# Reading a nanobody interface on a winged helix domain

The nanobody in this tutorial covers a patch of helices, short strands and loops, where charged side chains lie beside aliphatic and aromatic ones. The surface belongs to a winged helix-turn-helix domain-containing protein from the TACK group of archaea.

Target: MPRRKTESEKRAERQMTLMQRANLVCDTVRKYGRIRIEKLARVTGLSPYQIVVAWRAVEDDIQDIGFTEDGWFFVLSKYRKQAMEEAEKAEKLKEVEE

Starting nanobody: QVQLVESGGGLVQAGGSLRLSCAASGITLFIMDMAWYRQDPGKQRALVARINVEGSTDYDDSVKGRFTISRDNAKNTVHLQMNSLKPEDTAVYYCNAWSLISKKDYWGQGTQVTVSS

In silico complex, binder last:
Amino acid sequence: MPRRKTESEKRAERQMTLMQRANLVCDTVRKYGRIRIEKLARVTGLSPYQIVVAWRAVEDDIQDIGFTEDGWFFVLSKYRKQAMEEAEKAEKLKEVEE
Amino acid sequence: QVQLVESGGGLVQAGGSLRLSCAASGITLFIMDMAWYRQDPGKQRALVARINVEGSTDYDDSVKGRFTISRDNAKNTVHLQMNSLKPEDTAVYYCNAWSLISKKDYWGQGTQVTVSS
Repeated sequence: MPRRKTESEKRAERQMTLMQRANLVCDTVRKYGRIRIEKLARVTGLSPYQIVVAWRAVEDDIQDIGFTEDGWFFVLSKYRKQAMEEAEKAEKLKEVEE
Repeated sequence: QVQLVESGGGLVQAGGSLRLSCAASGITLFIMDMAWYRQDPGKQRALVARINVEGSTDYDDSVKGRFTISRDNAKNTVHLQMNSLKPEDTAVYYCNAWSLISKKDYWGQGTQVTVSS
């Protein structure tokens, strides 16, 4: 019979989940270079609400990602080339292993 | 370049129905809480109905059971179905968007609804 979690344990789990979602969101934006929020939701399995909450939790600390009110997340221009090269390498590696 | 454009207002007899539409551009409704407000002459705008990004709705008591707010995020539109209209429903109705990311309000130009007895 599993024991009930304490309020401290519940709080820690909520914080880890939020940061895990934020990392997933940012990593996905970096992989694509630019991505619509509706596609970001499909790829990550997060709802648009979860994406927004996760982004707001880290936006002050993130220097290489921007957003627009019309629904784009994107890598700012000085980092875009590196992000595209990392995504291309990952895609080619998958094709070789399959 | 953000624009909210209301349509569907007009003159209708008491007991009738109207469907207000709000078309948005320059924003995506996926990150917006949406609402309809009304304004009577000389008064501040008052909330009529709201619908959050997850689809949860809330209504002013005077319109519950008669009005239905809905959103179609794919078409970037919000609607207010107004049934069983009363002369008291006469007002200018405004579409409102509140961005969960920028925390800014956006407003439409308003559409007149007039209900004759």

Every structure here is modelled, and every gain, loss or tie is computed rather than measured. Residues are numbered sequentially, without an antibody numbering scheme. Swaps are always in the binder, and each mutant is made from, and compared with, the best design so far.

## CDR3 and its neighbouring loops

The binder's Ser102, in CDR3, hydrogen-bonds to the target's Glu69. What does S102K do to affinity?

Prediction: it lowers it. Lysine rests against Glu69 without the hydrogen bond, and the binder's Ile101 loses the target's Val52. Despite its opposite charge, lysine is probably too long to do serine's job.

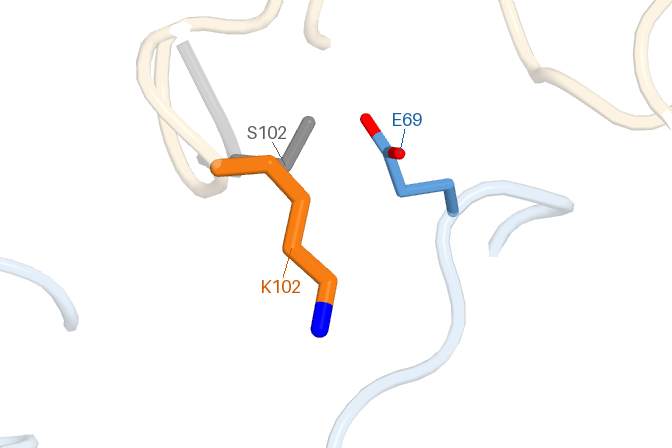
S102K beside Glu69, with the old side chain gray, the new one orange and the target blue. Throughout, dashed lines are the polar contacts of just the one model drawn; a bond that most other predictions lack is treated as absent in the text.

Met32 in CDR1 lies against the target's Glu69, and Leu100 in CDR3 against its Tyr49 and Val52. Is the mutant with M32P and L100F worse at binding?

Prediction: yes, far worse. No reliable bound arrangement emerges. Proline may distort CDR1, or phenylalanine may crowd the helix; the pair cannot tell us which.

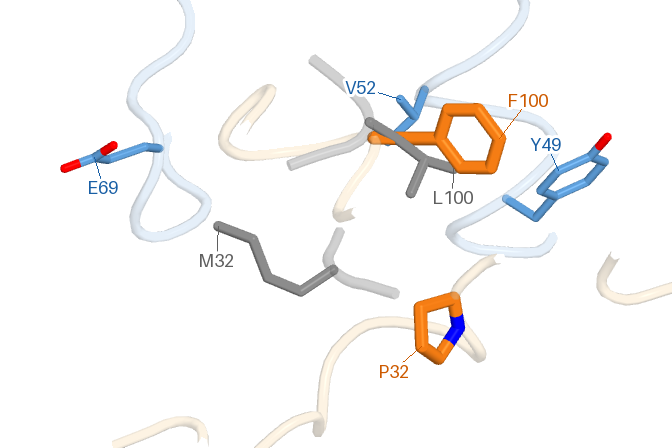
M32P and L100F with the target's Tyr49, Val52 and Glu69.

Thr28 in CDR1 makes a backbone-to-backbone hydrogen bond with the target's Glu69 and touches Asp70 and Gly71. How does T28V, together with L100R, change affinity?

Prediction: it probably lowers it sharply. The binder's position becomes uncertain. Valine removes a hydroxyl while arginine brings charge to a hydrophobic contact, and either could matter.

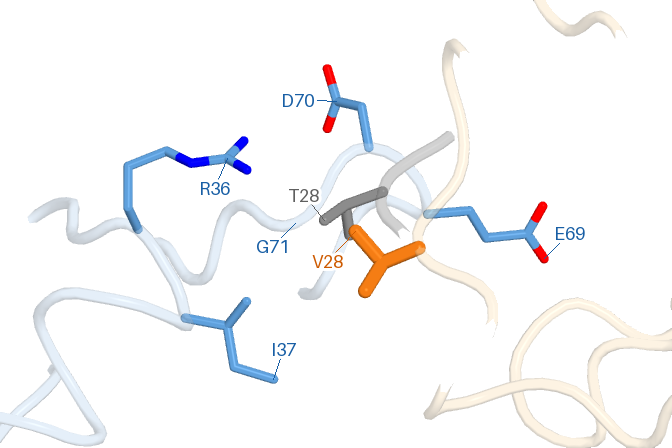
T28V near the target's Glu69, Asp70 and Gly71.

Glu54 in CDR2 leans on the target's Tyr49. Should we expect E54N to leave binding intact, or change it?

Prediction: it leaves it about intact. Asparagine still meets Tyr49, suggesting that this contact needs no charge, although the binder's Tyr106 stops packing against Glu69. The swap is not kept.

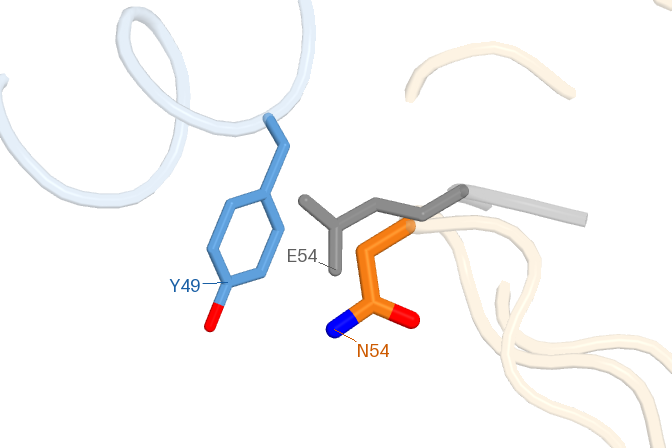
E54N beside the target's Tyr49.

Lys103 in CDR3 sits near a like charge, the target's Arg56. Suppose we introduce K103D and replace Leu100, the partner of Tyr49 and Val52, through L100Q. What happens to binding?

Prediction: binding decreases, and the model cannot settle on a placement. Aspartate should relieve the repulsion, but any benefit may be outweighed by making position 100 polar.

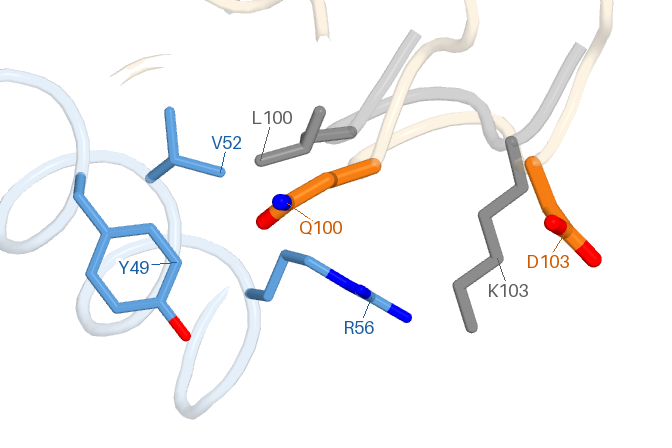
L100Q and K103D with the target's Tyr49, Val52 and Arg56.

T28A trims the residue beside the target's Glu69 loop, and L100P replaces the leucine on its helix. Is complex formation favoured or disfavoured?

Prediction: strongly disfavoured, with no dependable docking. Proline restricts the backbone and offers less reach than leucine, though alanine may share the blame.

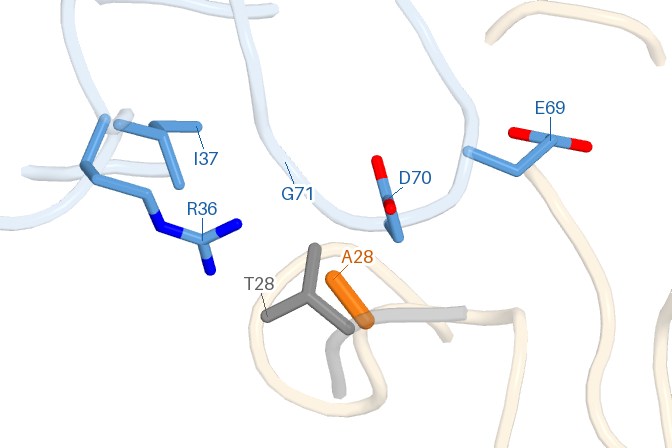
T28A near the target's Glu69, Asp70 and Gly71, with the mutant laid onto the earlier design's pose.

Ser99 in CDR3 hydrogen-bonds to the target's Glu69, while Lys103 still faces Arg56. What do S99G and K103R do to affinity?

Prediction: they raise it, and both are carried forward. Gly99 makes no lasting target contact. Arg103 remains near Arg56 but also forms a salt bridge with the target's Glu59. That bridge may help, as may glycine's flexibility.

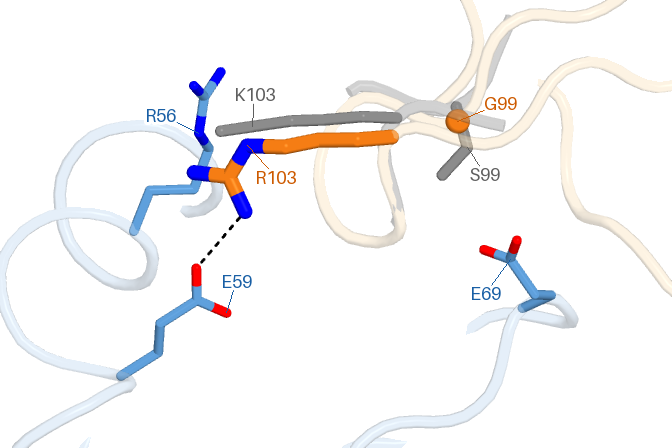
S99G and K103R with the target's Arg56, Glu59 and Glu69.

## CDR1 and the loop around Glu69

The binder's Phe30 rests on the target's Glu38 and Pro48, and Met32 on Glu69. Is the mutant with F30Y and M32Y a weaker binder?

Prediction: yes, much weaker. Tyr30 keeps those contacts and Tyr32 hydrogen-bonds to Glu69, but the binder's Ile31 loses touch with Glu69 and Ser102 loses its bond there. The added bulk may displace useful neighbours.

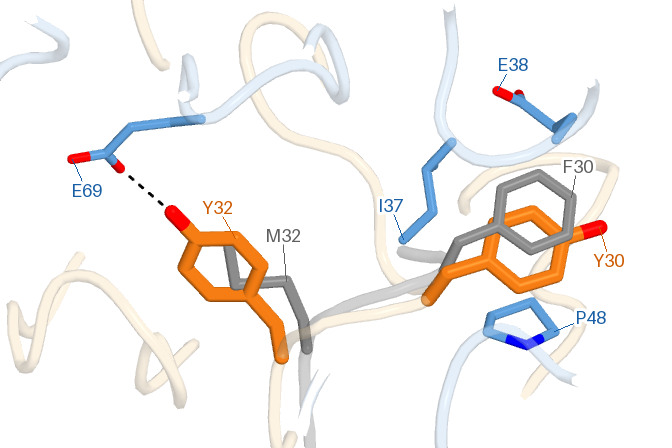
F30Y and M32Y with the target's Ile37, Glu38, Pro48 and Glu69.

Met32 and CDR3's Tyr106 both touch the target's Glu69, the tyrosine also through a hydrogen bond. How do M32H and Y106R change affinity?

Prediction: they probably raise it, and both are kept. His32 only grazes Glu69, while Arg106 forms a salt bridge with it, a plausible source of the gain. Thr28 adds a hydrogen bond to the target's Glu38, and Phe30 reaches its Ile37 and Ala41. Ile31's contact with Glu69 and Arg103's bridge to Glu59 are lost.

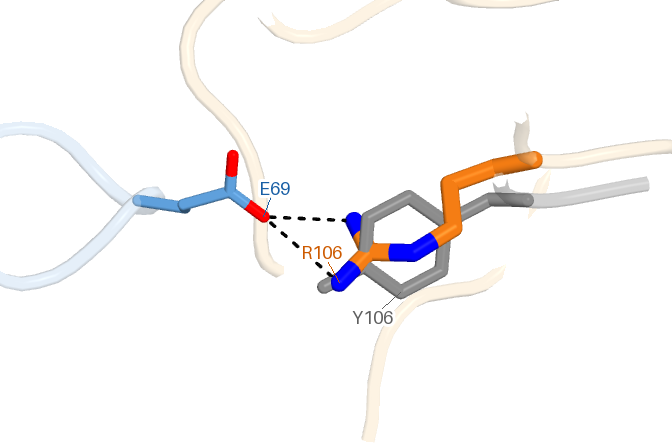
Y106R beside the target's Glu69.

Ile27 in CDR1 also presses against the target's Glu69. Should we expect I27A to preserve binding, or change it?

Prediction: it changes it greatly, for the worse. Alanine still touches Glu69 and Arg103 regains Glu59, but Leu100 loses the target's Tyr49. These shifts hardly explain so large a drop; isoleucine's bulk may support the loop's shape.

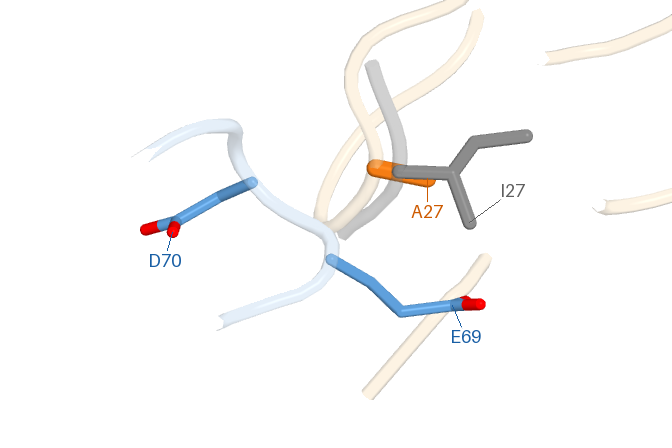
I27A near the target's Glu69 and Asp70, with the old binder laid onto the new pose.

Gly26 in CDR1 just brushes the target's Glu69 and Asp70, while Ser102 touches and hydrogen-bonds to Glu69. If we introduce G26H and S102N, what happens to binding?

Prediction: binding falls steeply. Both new residues keep the old contacts, so the contacts leave this result unexplained.

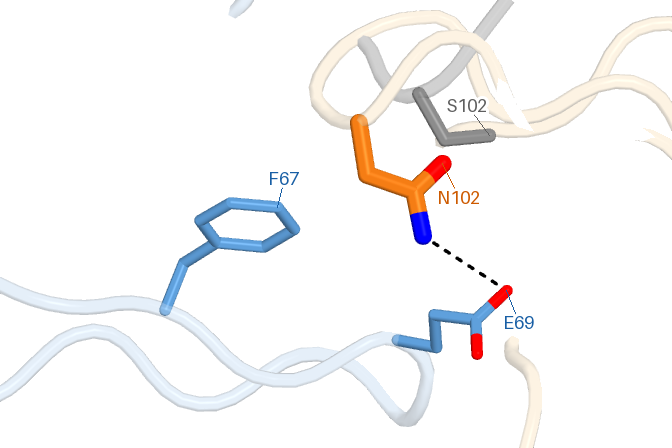
S102N with the target's Phe67 and Glu69.

Thr28 now bonds to the target's Glu38 as well as the Glu69 backbone, and Leu100 still covers Tyr49 and Val52. Is complex formation favoured or disfavoured by T28D with L100D?

Prediction: heavily disfavoured, and no trustworthy complex emerges. Asp28 would bring negative charge among the target's acids, while Asp100 would give up hydrophobic packing.

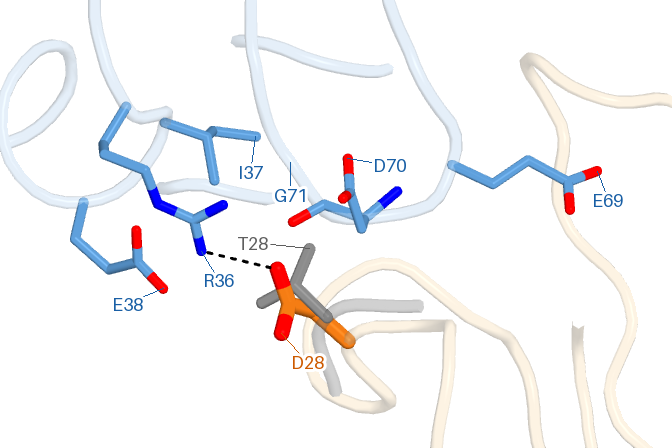
T28D near the target's Glu38, Glu69 and Asp70.

## CDR3 along the helix and its surroundings

The binder's Leu100 sits on the target's Tyr49 and Val52, and Arg103 lies near Arg56. What do L100E and R103Y do to affinity?

Prediction: they lower it greatly, leaving the binder's placement unresolved. Tyrosine removes a like-charge pairing, but glutamate is probably a poor substitute for leucine on this nonpolar patch.

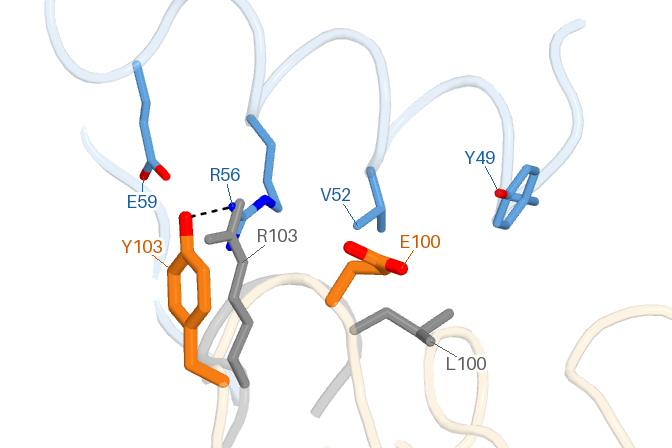
L100E and R103Y with the target's Tyr49, Val52, Arg56 and Glu59.

Ile101 in CDR3 nestles against the target's Val52, Trp55 and Phe67. Is the I101Y mutant worse at binding?

Prediction: no, it is far better, and the swap is kept. Tyrosine retains all three contacts and extends to the target's Arg56 and Glu59, making a backbone hydrogen bond with the first and a hydrogen bond with the second. Ser102 trades packing on Glu69 for a backbone bond to it. A ring with a polar tip seems well suited to this hydrophobic site with its charged rim.

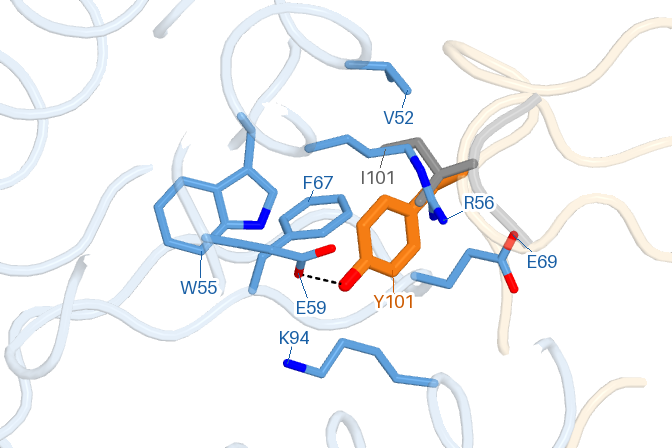
I101Y among the target's Val52, Trp55, Arg56, Glu59 and Phe67, with the old binder laid onto the new pose.

The binder's Ile27 lies against the target's Glu69, and Arg106 forms a salt bridge with it. How do I27T and R106T change affinity?

Prediction: they probably lower it. Thr27 hydrogen-bonds to the Glu69 backbone, but Thr106 holds no stable contact. His32 loses the packing and hydrogen bond it has by now with Glu69, and Thr28 leaves Gly71. One new bond apparently cannot repay these losses.

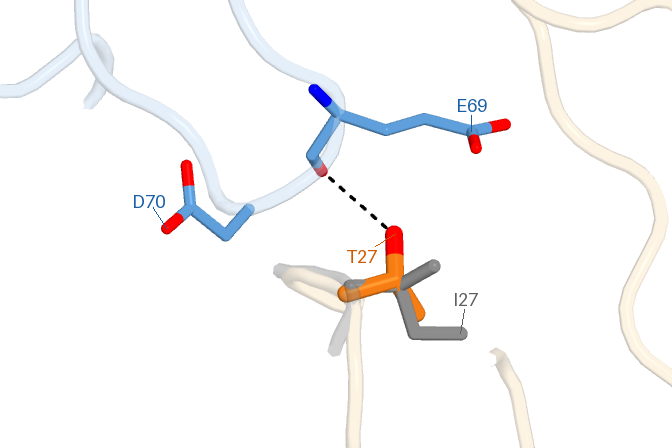
I27T near the target's Glu69 and Asp70.

Tyr101 spans the target's Val52, Trp55, Arg56, Glu59 and Phe67, and Ser102 bonds twice to Glu69. Should we expect Y101W with S102T to leave binding intact, or change it?

Prediction: binding stays about the same, and neither swap is kept. Tryptophan preserves the bonds to Arg56 and Glu59, exchanging Val52 for the target's Thr68 and Glu69. Threonine touches Glu69 and keeps one hydrogen bond, losing the backbone one. Similar chemistry seems to serve at both positions.

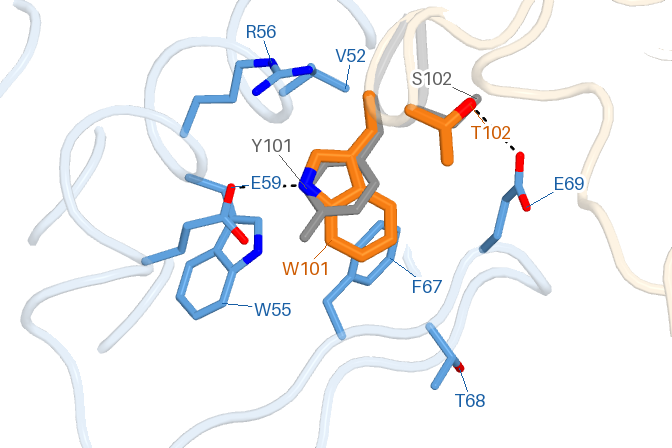
Y101W and S102T with the target's Trp55, Arg56, Glu59, Phe67 and Glu69.

Suppose we introduce Y101D, replacing the ring that spans those five target residues. What happens to binding?

Prediction: binding drops sharply. Aspartate keeps only Phe67 and the backbone bond to Arg56, and sits near the like charge of Glu69. His32 loses its hold on Glu69, and Ser102 its backbone bond. Lost packing and repulsion probably both contribute.

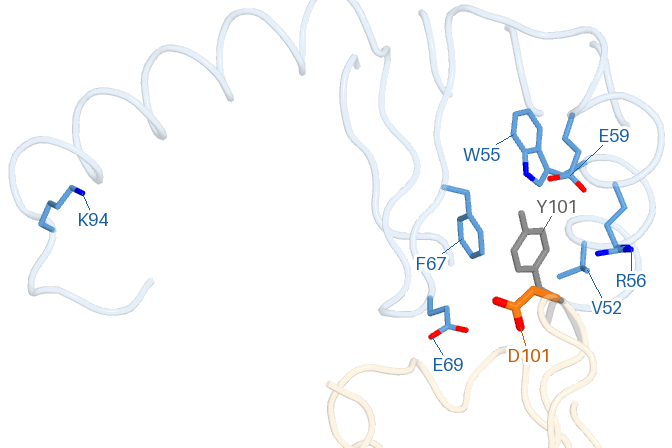
Y101D among the target's Val52, Trp55, Arg56, Glu59, Phe67 and Glu69.

## The whole interface

The best design overall carries M32H, S99G, I101Y, K103R and Y106R. It is predicted to bind far better than the start, with a confidently modelled interface.

Final nanobody: QVQLVESGGGLVQAGGSLRLSCAASGITLFIHDMAWYRQDPGKQRALVARINVEGSTDYDDSVKGRFTISRDNAKNTVHLQMNSLKPEDTAVYYCNAWGLYSRKDRWGQGTQVTVSS

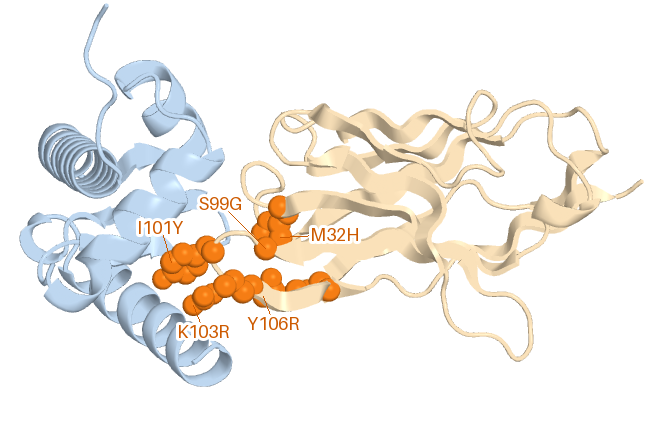
The final complex, with the target pale blue, the binder pale orange and the changed side chains as orange spheres.

The predictions favour a large aromatic with a hydrogen-bond donor at binder position 101, against the target's Trp55 and Phe67 and within reach of Glu59. Tyrosine gives the clearest isolated gain, and tryptophan looks comparable alongside Thr102. Leucine is the safest choice at 100, over Tyr49 and Val52: every mutant replacing it fares worse in the models, although each carries a second swap.

Around the target's Glu69, the predictions favour a small hydroxyl residue at binder position 102, a bulky hydrophobic one at 27, and the pairing of His32 with Arg106. Thr28 and Phe30 extend the interface toward Glu38 and Pro48, though neither is tested alone. Position 54 appears tolerant. The clearest things to avoid are aspartate at 101, alanine at 27 and lysine at 102, with charged or polar residues at 100 also suspect.